Side-chain swaps in a minibinder for a FAS1-like dehydratase domain

The target is a FAS1-like dehydratase domain-containing protein from Chloroflexota.

Target sequence: MNIKYAKKELDREYYSGPFLITEKLIAQFKNLNITKNQSSIFDNNVSSAEICNLFMPSLHKPDIKIEFGNLVFFAGQTMDLLSDVSSGDTLTASTKLSNVYSKTGRSGKMVFIEWKIIFKNQKNEYVSKIKESFVRIET

Starting binder: MKKFRVEAFREAIVDKETGEILEEPRLLETLEVLVTKEEAFKLAFEVYAKYKDLDGYVYVHHYKVDE

The predicted pose of the binder on its target:
């Protein structure tokens, strides 16, 4: 089935940053992990690269003008954690629309929108790769 | 060389105790330049540095535009 959206946006990259990693920001992130019953982002159980989630609201996702659905939900996120993050690091992100596809089930048609986000540090090393998904439905 | 847009924003300033918006989000600057990808990154960092000391959270985007 053909989904109408701004196809020119597919795989187009939008860059964000710099994002400066400070001691204050690390402390803020550690506090969030304590509320999740985790000790800190620098604990053996939590990668410091998860701090990239703090910048997700600051990323640019263009309006792709999807002609389907009156309700939108967050459908999930996966995260590849590739390098540690330390105070003094500067991160940059690229954001791109990577896929738009539909599924039809017993409850009707769903359209999925997938965004790929890559964070890199000042040495141009990968810090994280994130896939975010949203789903649109009609009621 | 490609055409790039560089945009700087300051996020809304919100009263921490009441949740009231004290200042609306603001577009600080928009530039369109014909540069390399590397030059666009440098320009984005320079624009960030210009505004980083403002009250509120400043962020910068850059991306290639059609032309």
């Amino acid at each position: 089935m053909n989904i109408k959206y701004a196809k020119k946006e597919l795989d187009r990259e939008y860059y964000s940053g710099p994002f400066l990693i400070t001691e204050k920001l690390i402390a803020q992130f550690k506090n969030l992990n304590i509320t999740k019953n985790q000790s800190s982002i620098f604990d053996n159980n939590v990668s410091s690269a998860e701090i990239c989630n703090l910048f997700m609201p600051s990323l640019h996702k263009p309006d792709i003008k999807i002609e389907f659905g009156n309700l939108v939900f967050f459908a999930g996120q996966t995260m590849d954690l590739l390098s540690d993050v330390s105070s003094g690091d500067t991160l940059t992100a690229s954001t791109k629309l990577s896929n738009v596809y539909s599924k039809t089930g017993r409850s009707g048609k769903m359209v999925f929108i997938e965004w790929k986000i890559i964070f890199k540090n000042q040495k141009n090393e990968y810090v994280s790769k994130i896939k975010e998904s949203f789903v649109r439905i009609e009621t | 060389m490609k055409k790039f847009r560089v945009e700087a924003f300051r996020e809304a300033i919100v009263d921490k105790e009441t949740g009231e918006i004290l200042e609306e989000p603001r577009l600080l600057e928009t530039l369109e330049v014909l540069v390399t990808k590397e030059e666009a990154f440098k320009l984005a960092f320079e624009v960030y540095a210009k505004y980083k000391d403002l009250d509120g959270y400043v962020y910068v985007h850059h991306y290639k535009v059609d032309e």

Every structure and binding outcome here comes from a computer prediction, and none is measured.

The first design makes the swaps E11D, Y48W and H62Y in the binder. Loop residue E11 has no lasting contact, Y48 in the helix rests on target P18, and H62 in the third strand lies against target Y15 and hydrogen-bonds to it, backbone to backbone. Predicted binding is improved, and this becomes the parent sequence. W48 now also reaches target L20, and Y62 adds target S16, although binder K37 loses its hydrogen bond to target Y15. The larger rings may bury more surface, but their separate effects are unknown.

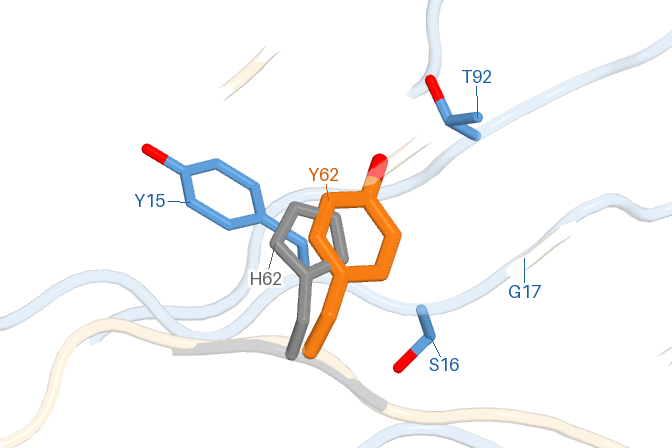
H62Y beside target Y15, S16, G17 and T92, with the old side chain gray, the new one orange and target residues blue. In every panel, a dashed line is a polar contact in that particular model; the text counts only contacts that most of the models share.

Next come F4W, Y57E and Y62R. F4, in the first strand, leans on target Y15 as Y62 does, while loop residue Y57 only grazes target F19, F55 and S58. The calculation strongly disfavors the design and finds no reliable binding geometry. Charged side chains may be poor substitutes for rings beside these aromatic surfaces.

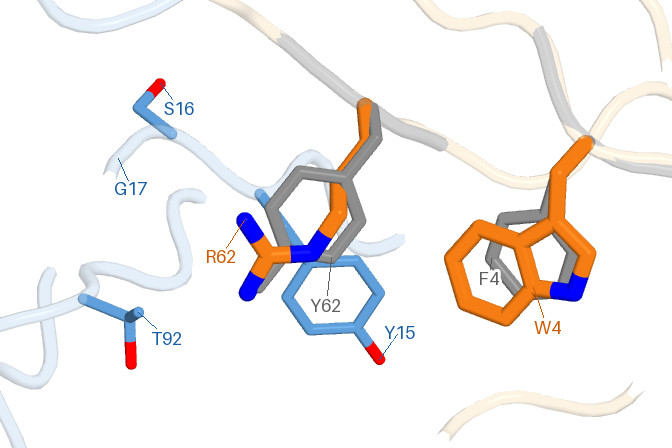
Y62R and F4W, overlaid on the parent's pose, near target Y15 and S16.

F45L, Y59N and D66Y alter a helix contact with target P18, a third-strand contact with target S58 and a loop salt bridge to target R12, respectively. Predicted binding is sharply reduced. L45 still meets target P18 and N59 hydrogen-bonds to target S58, but Y66 merely lies against target R12. The lost charge pairing and the smaller side chains at 45 and 59 are plausible costs.

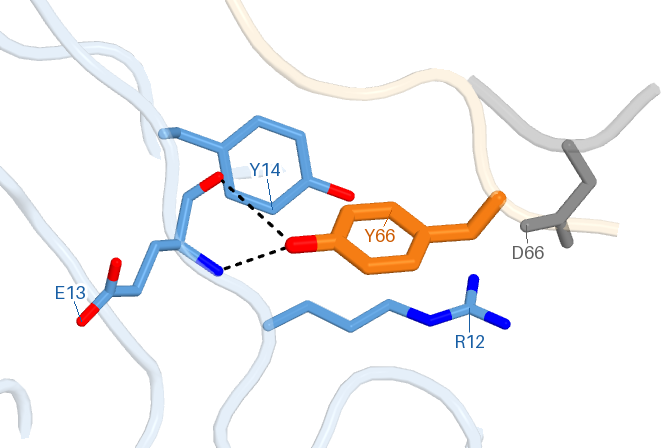
D66Y beside target R12, E13 and Y14.

Another design pairs F45I with H61Q. F45 covers target P18, while H61 in the third strand touches target S16 and H60 and hydrogen-bonds to the backbone of target S58. This pair is heavily disfavored by the calculation, leaving the binder's position uncertain. Both swaps remove flat rings, which may fit here better than branched or flexible chains.

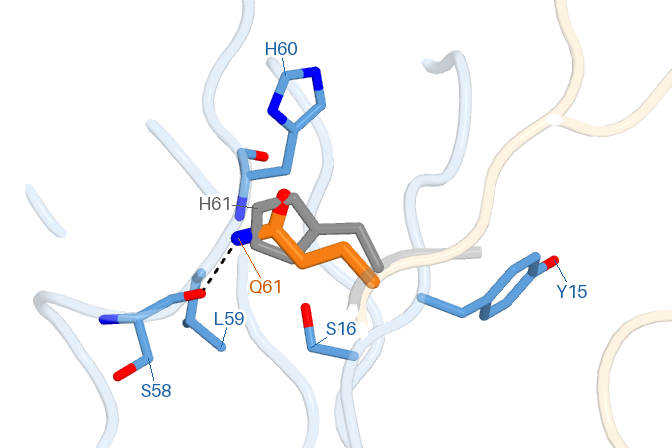
H61Q among target S16, S58, L59 and H60.

Y59A, Y62L and Y63K all fall in the third strand, where Y59 meets target S58, Y62 meets target Y15 and S16, and Y63 meets target Y14 and H60. Predicted binding is greatly reduced, with no dependable model of the complex. The strand's backbone pairing probably needs support from the surface these tyrosines bury.

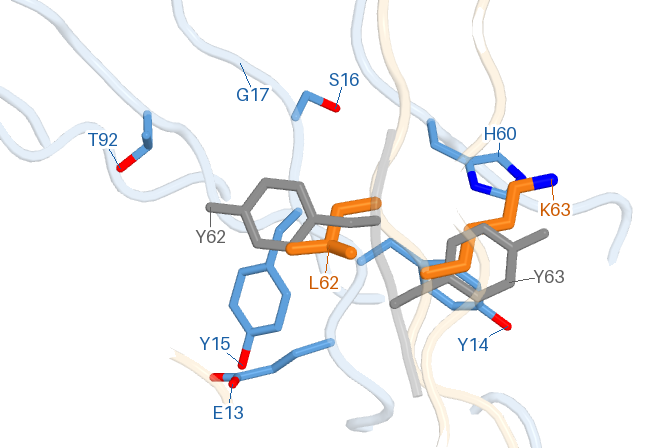
Y62L and Y63K, overlaid on the parent's pose, near target Y14, Y15 and H60.

The following design carries A44V, Y57H and D66V. A44 in the helix just brushes target G17 and P18, Y57 makes only glancing contacts, and D66 pairs with target R12. The calculation strongly disfavors it and cannot place the binder with confidence. Valine cannot form the salt bridge at 66, and at 44 its branch might crowd the target's strand.

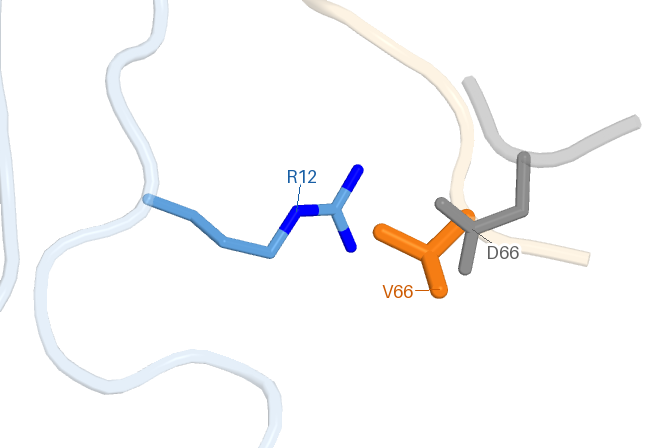
D66V next to target R12.

L31K, in the second strand, and V47I, in the helix, replace residues that have no persistent contact with the target. Predicted binding is greatly improved, so both swaps enter the parent sequence. Neither new residue holds a contact either, though binder F41 now reaches target P18. The contacts do little to explain so large a gain, which may arise within the binder's own fold.

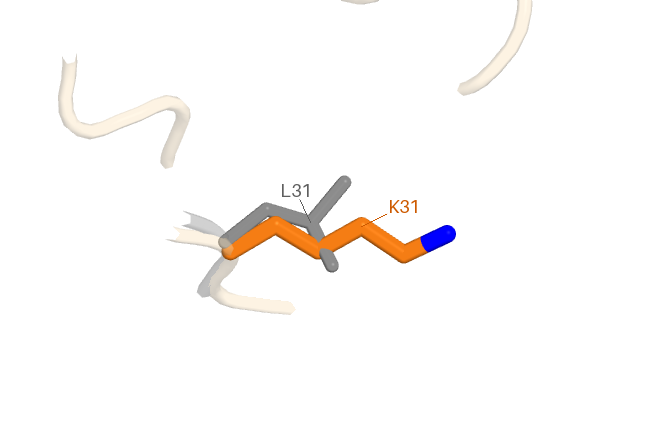
L31K, with no target residue close enough to draw.

F45H, V60L and V65W are tried together. F45 now lies across target P18 and L20, V60 in the third strand makes a backbone hydrogen bond with target G17, and loop residue V65 skims target R12. Predicted binding is much reduced, and no trustworthy arrangement emerges. Histidine may be too polar for the proline and leucine patch, or the added bulk at 60 may disturb the strand pairing.

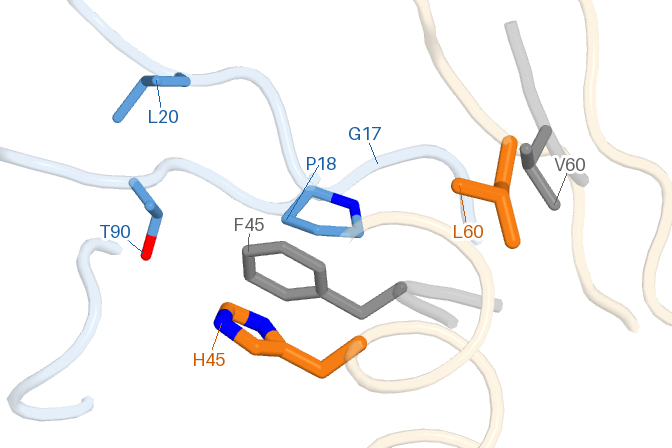
V60L and F45H near target G17, P18 and L20.

The next swaps are Y57I, H61N and D66E. Y57 sits loosely by target F19, F55 and S58, H61 engages target H60 and the backbone of target S58, and D66 pairs with target R12. The design is strongly disfavored by the calculation. I57 only grazes target L25, N61 hydrogen-bonds to target S16 instead of S58, and E66 turns to target K8. Keeping similar chemistry may not be enough when the partners shift.

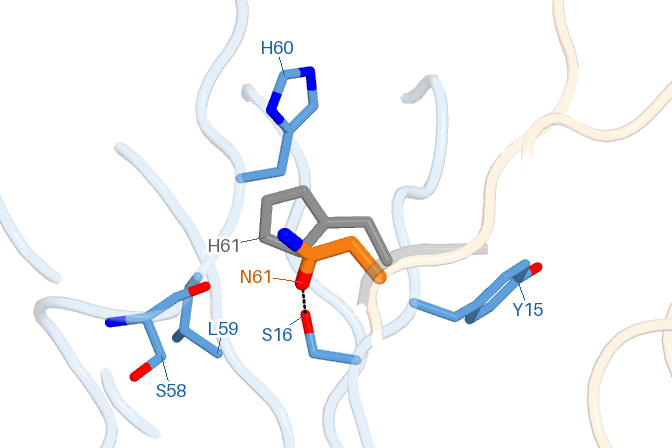
H61N among target S16, S58, L59 and H60.

I47V, Y57L and V60T change a helix residue with no target contact, the loosely placed loop tyrosine and the backbone partner of target G17. Predicted binding is reduced by a wide margin. L57 settles on target F55 and T60 adds a hydrogen bond to the backbone of target G17, but binder F4, F41 and Y62 lose their contacts with target Y15, P18 and S16, respectively. Undoing V47I or making position 60 polar may unsettle the binder's packing.

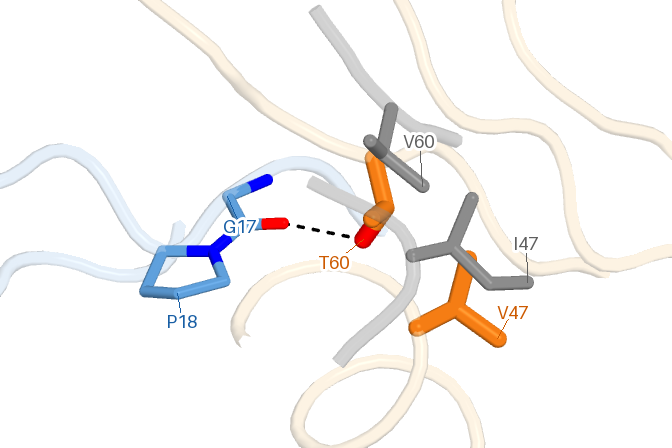
V60T and I47V near target G17 and P18.

Another design combines P25M, F41E and Y57L. Loop residue P25 has no regular contact, F41 in the helix rests on target P18 and T92, and Y57 again makes only light contact. The calculation favors this design, which becomes the parent sequence. M25 stays clear of the target and E41 hardly reaches target T92, while L57 lies against target F55. Binder D11 gains a hydrogen bond to target S58, and binder F45 and Y59 pick up target T92 and F19. These gains may outweigh the lost ring. The result also suggests that the preceding design suffered from I47V or V60T more than from Y57L.

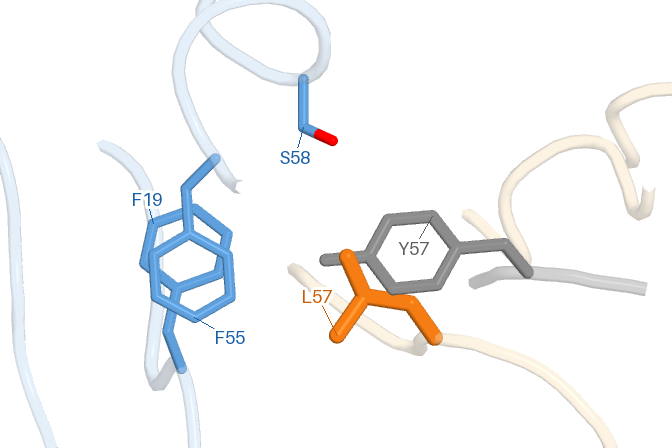
Y57L beside target F19, F55 and S58.

V58L and Y62L both sit in the third strand, where V58 brushes target P18 and Y62 covers target Y15 and S16. Predicted binding is severely reduced, and the docking is unreliable. Leucine lacks tyrosine's broad face at 62, and at 58 it may support the strand less well than valine.

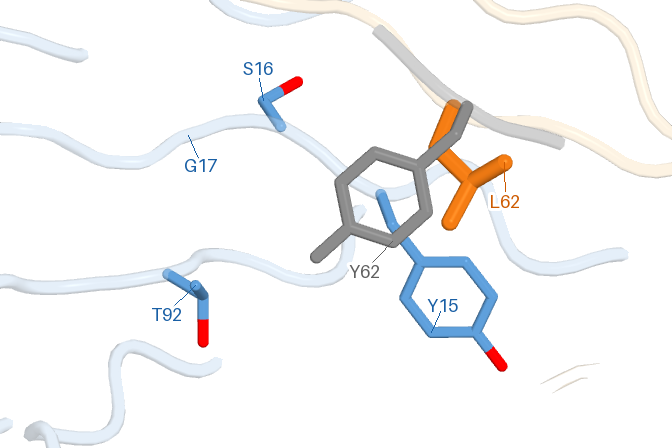
Y62L, overlaid on the parent's pose, near target Y15 and S16.

Then come F45D, Y59H and Y62M. F45 contacts target P18 and T92, Y59 contacts target F19 and S58, and Y62 contacts target Y15 and S16. The calculation heavily disfavors the combination and yields no convincing complex. A charge against the nonpolar proline is probably costly, and the other swaps reduce aromatic surface.

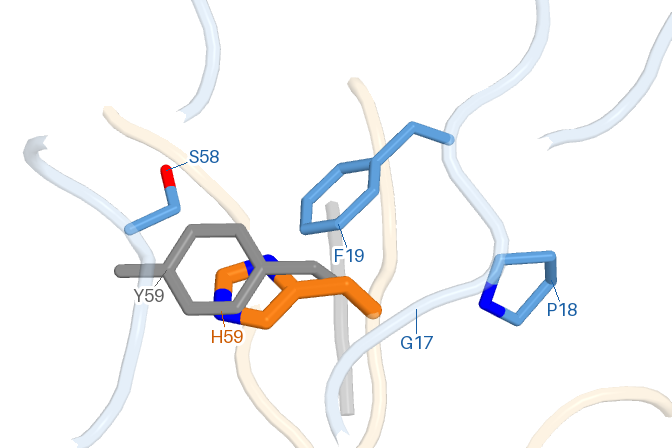
Y59H near target P18, F19 and S58.

D11E, L57P and D66E are all loop swaps. D11 hydrogen-bonds to target S58, L57 rests on target F55, and D66 now forms salt bridges with target K8 and R12. Predicted binding is reduced, though less steeply than in the preceding design. E11 and E66 make only fleeting contacts, P57 keeps none, and binder H61 loses its hydrogen bond to target S16. Glutamate's extra carbon may put each charge out of position, and proline may bend the loop away.

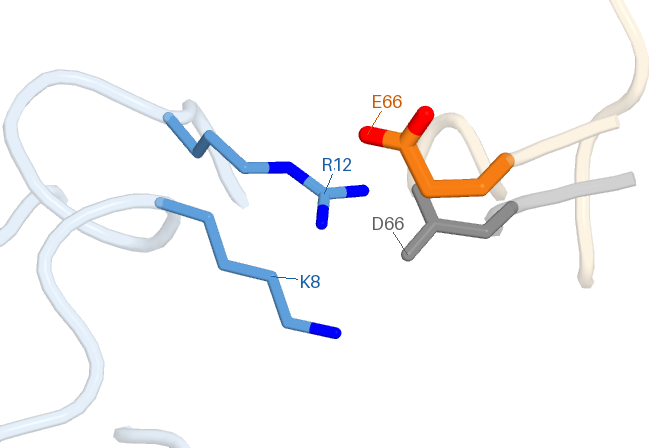
D66E beside target K8 and R12.

K37N, L57Q and Y62F replace a helix lysine lying on target Y15, the leucine on target F55 and the tyrosine on target Y15 and S16. This design is strongly disfavored by the calculation. N37 and Q57 scarcely reach the target, and F62 keeps target Y15 but loses S16. Binder W48 also slips off target L20. Both amides probably give up nonpolar packing, and the hydroxyl of Y62 may matter too.

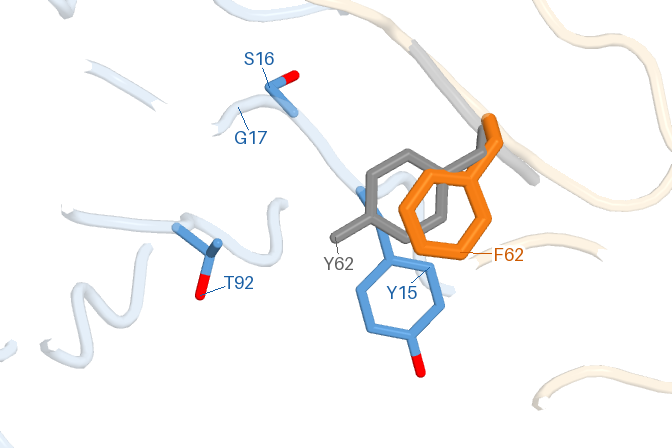
Y62F beside target Y15, S16, G17 and T92.

Y62Q and Y63F change neighboring tyrosines, the first on target Y15 and S16 and the second on target Y14 and H60. Predicted binding is far reduced, with no well-defined placement of the binder. Losing the ring at 62 seems the larger disturbance, though the missing hydroxyl at 63 could contribute.

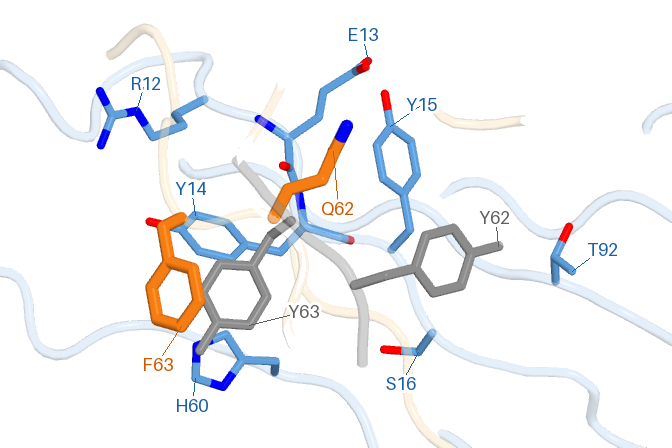
Y62Q and Y63F, overlaid on the parent's pose, near target Y14, Y15 and H60.

In the next design the swaps are D11L, W48V and D66E. D11 bonds to target S58, W48 spans target P18 and L20, and D66 pairs with target K8 and R12. The calculation strongly disfavors it and does not settle on a binding geometry. Leucine's side chain cannot hydrogen-bond, and valine is probably too small to cover the same patch as tryptophan.

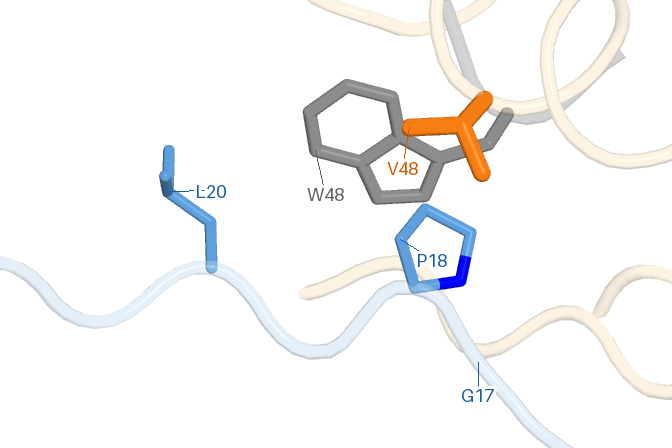
W48V, overlaid on the parent's pose, near target G17, P18 and L20.

Y59K, Y62M and Y63W replace the strand tyrosines facing target F19 and S58, Y15 and S16, and Y14 and H60, respectively. Predicted binding is greatly reduced. W63 keeps its partners, but K59 loses target F19 and M62 loses target S16. Binder F45 and W48 also shed contacts, while binder K37 gains a salt bridge to target E13. That charge pair apparently cannot make up for the thinner packing.

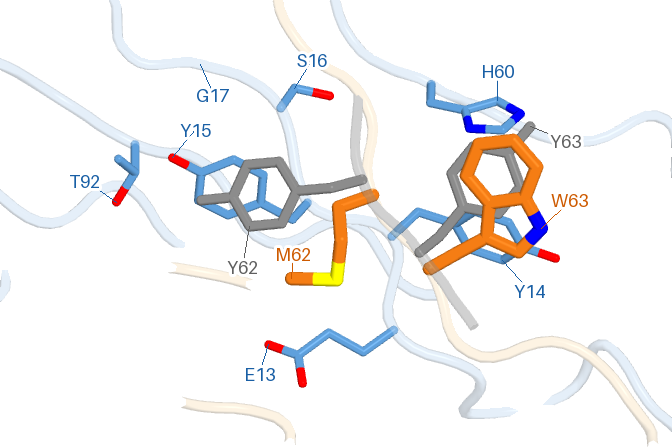
Y62M and Y63W near target Y14, Y15, S16 and H60.

The best design overall is the current parent sequence, which carries E11D, P25M, L31K, F41E, V47I, Y48W, Y57L and H62Y. Its predicted binding is greatly improved over the start, and its interface is modelled with confidence.

Final binder: MKKFRVEAFRDAIVDKETGEILEEMRLLETKEVLVTKEEAEKLAFEIWAKYKDLDGLVYVHYYKVDE

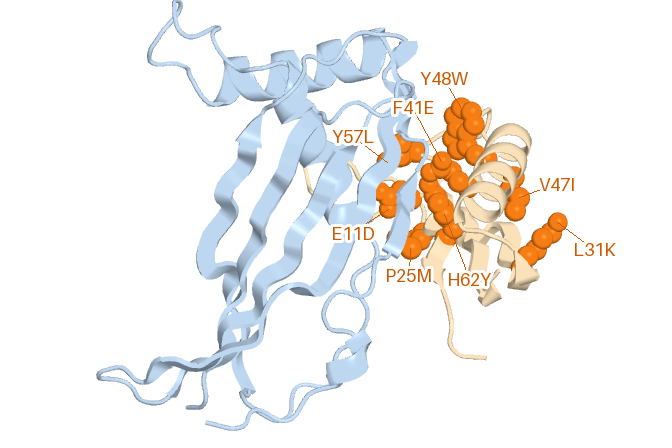
The whole final complex, with the target pale blue, the binder pale orange and side chains that differ from the start as orange spheres.

The predictions favor a binder whose third strand pairs with the target's, through backbone bonds from V60 to target G17 and from Y62 to target Y15. They favor rings along that strand: Y59 on target F19 and S58, Y62 on target Y15 and S16, Y63 on target Y14 and H60, and H61 hydrogen-bonding to target S16 and S58. From the helix, they favor large aromatics at 45 and 48 over target P18, L20 and T92, with the long K37 against target Y15. In the loops, they favor leucine at 57 for target F55 and short aspartates at 11 and 66, for target S58 and for target K8 and R12.

The calculation disfavors designs that trade these rings for smaller, flexible or charged side chains, replace V60 or lengthen the aspartates. It favors keeping K31 and I47 together, although neither holds a target contact. Because the swaps always come in groups, these preferences are better supported as a pattern than at any single position.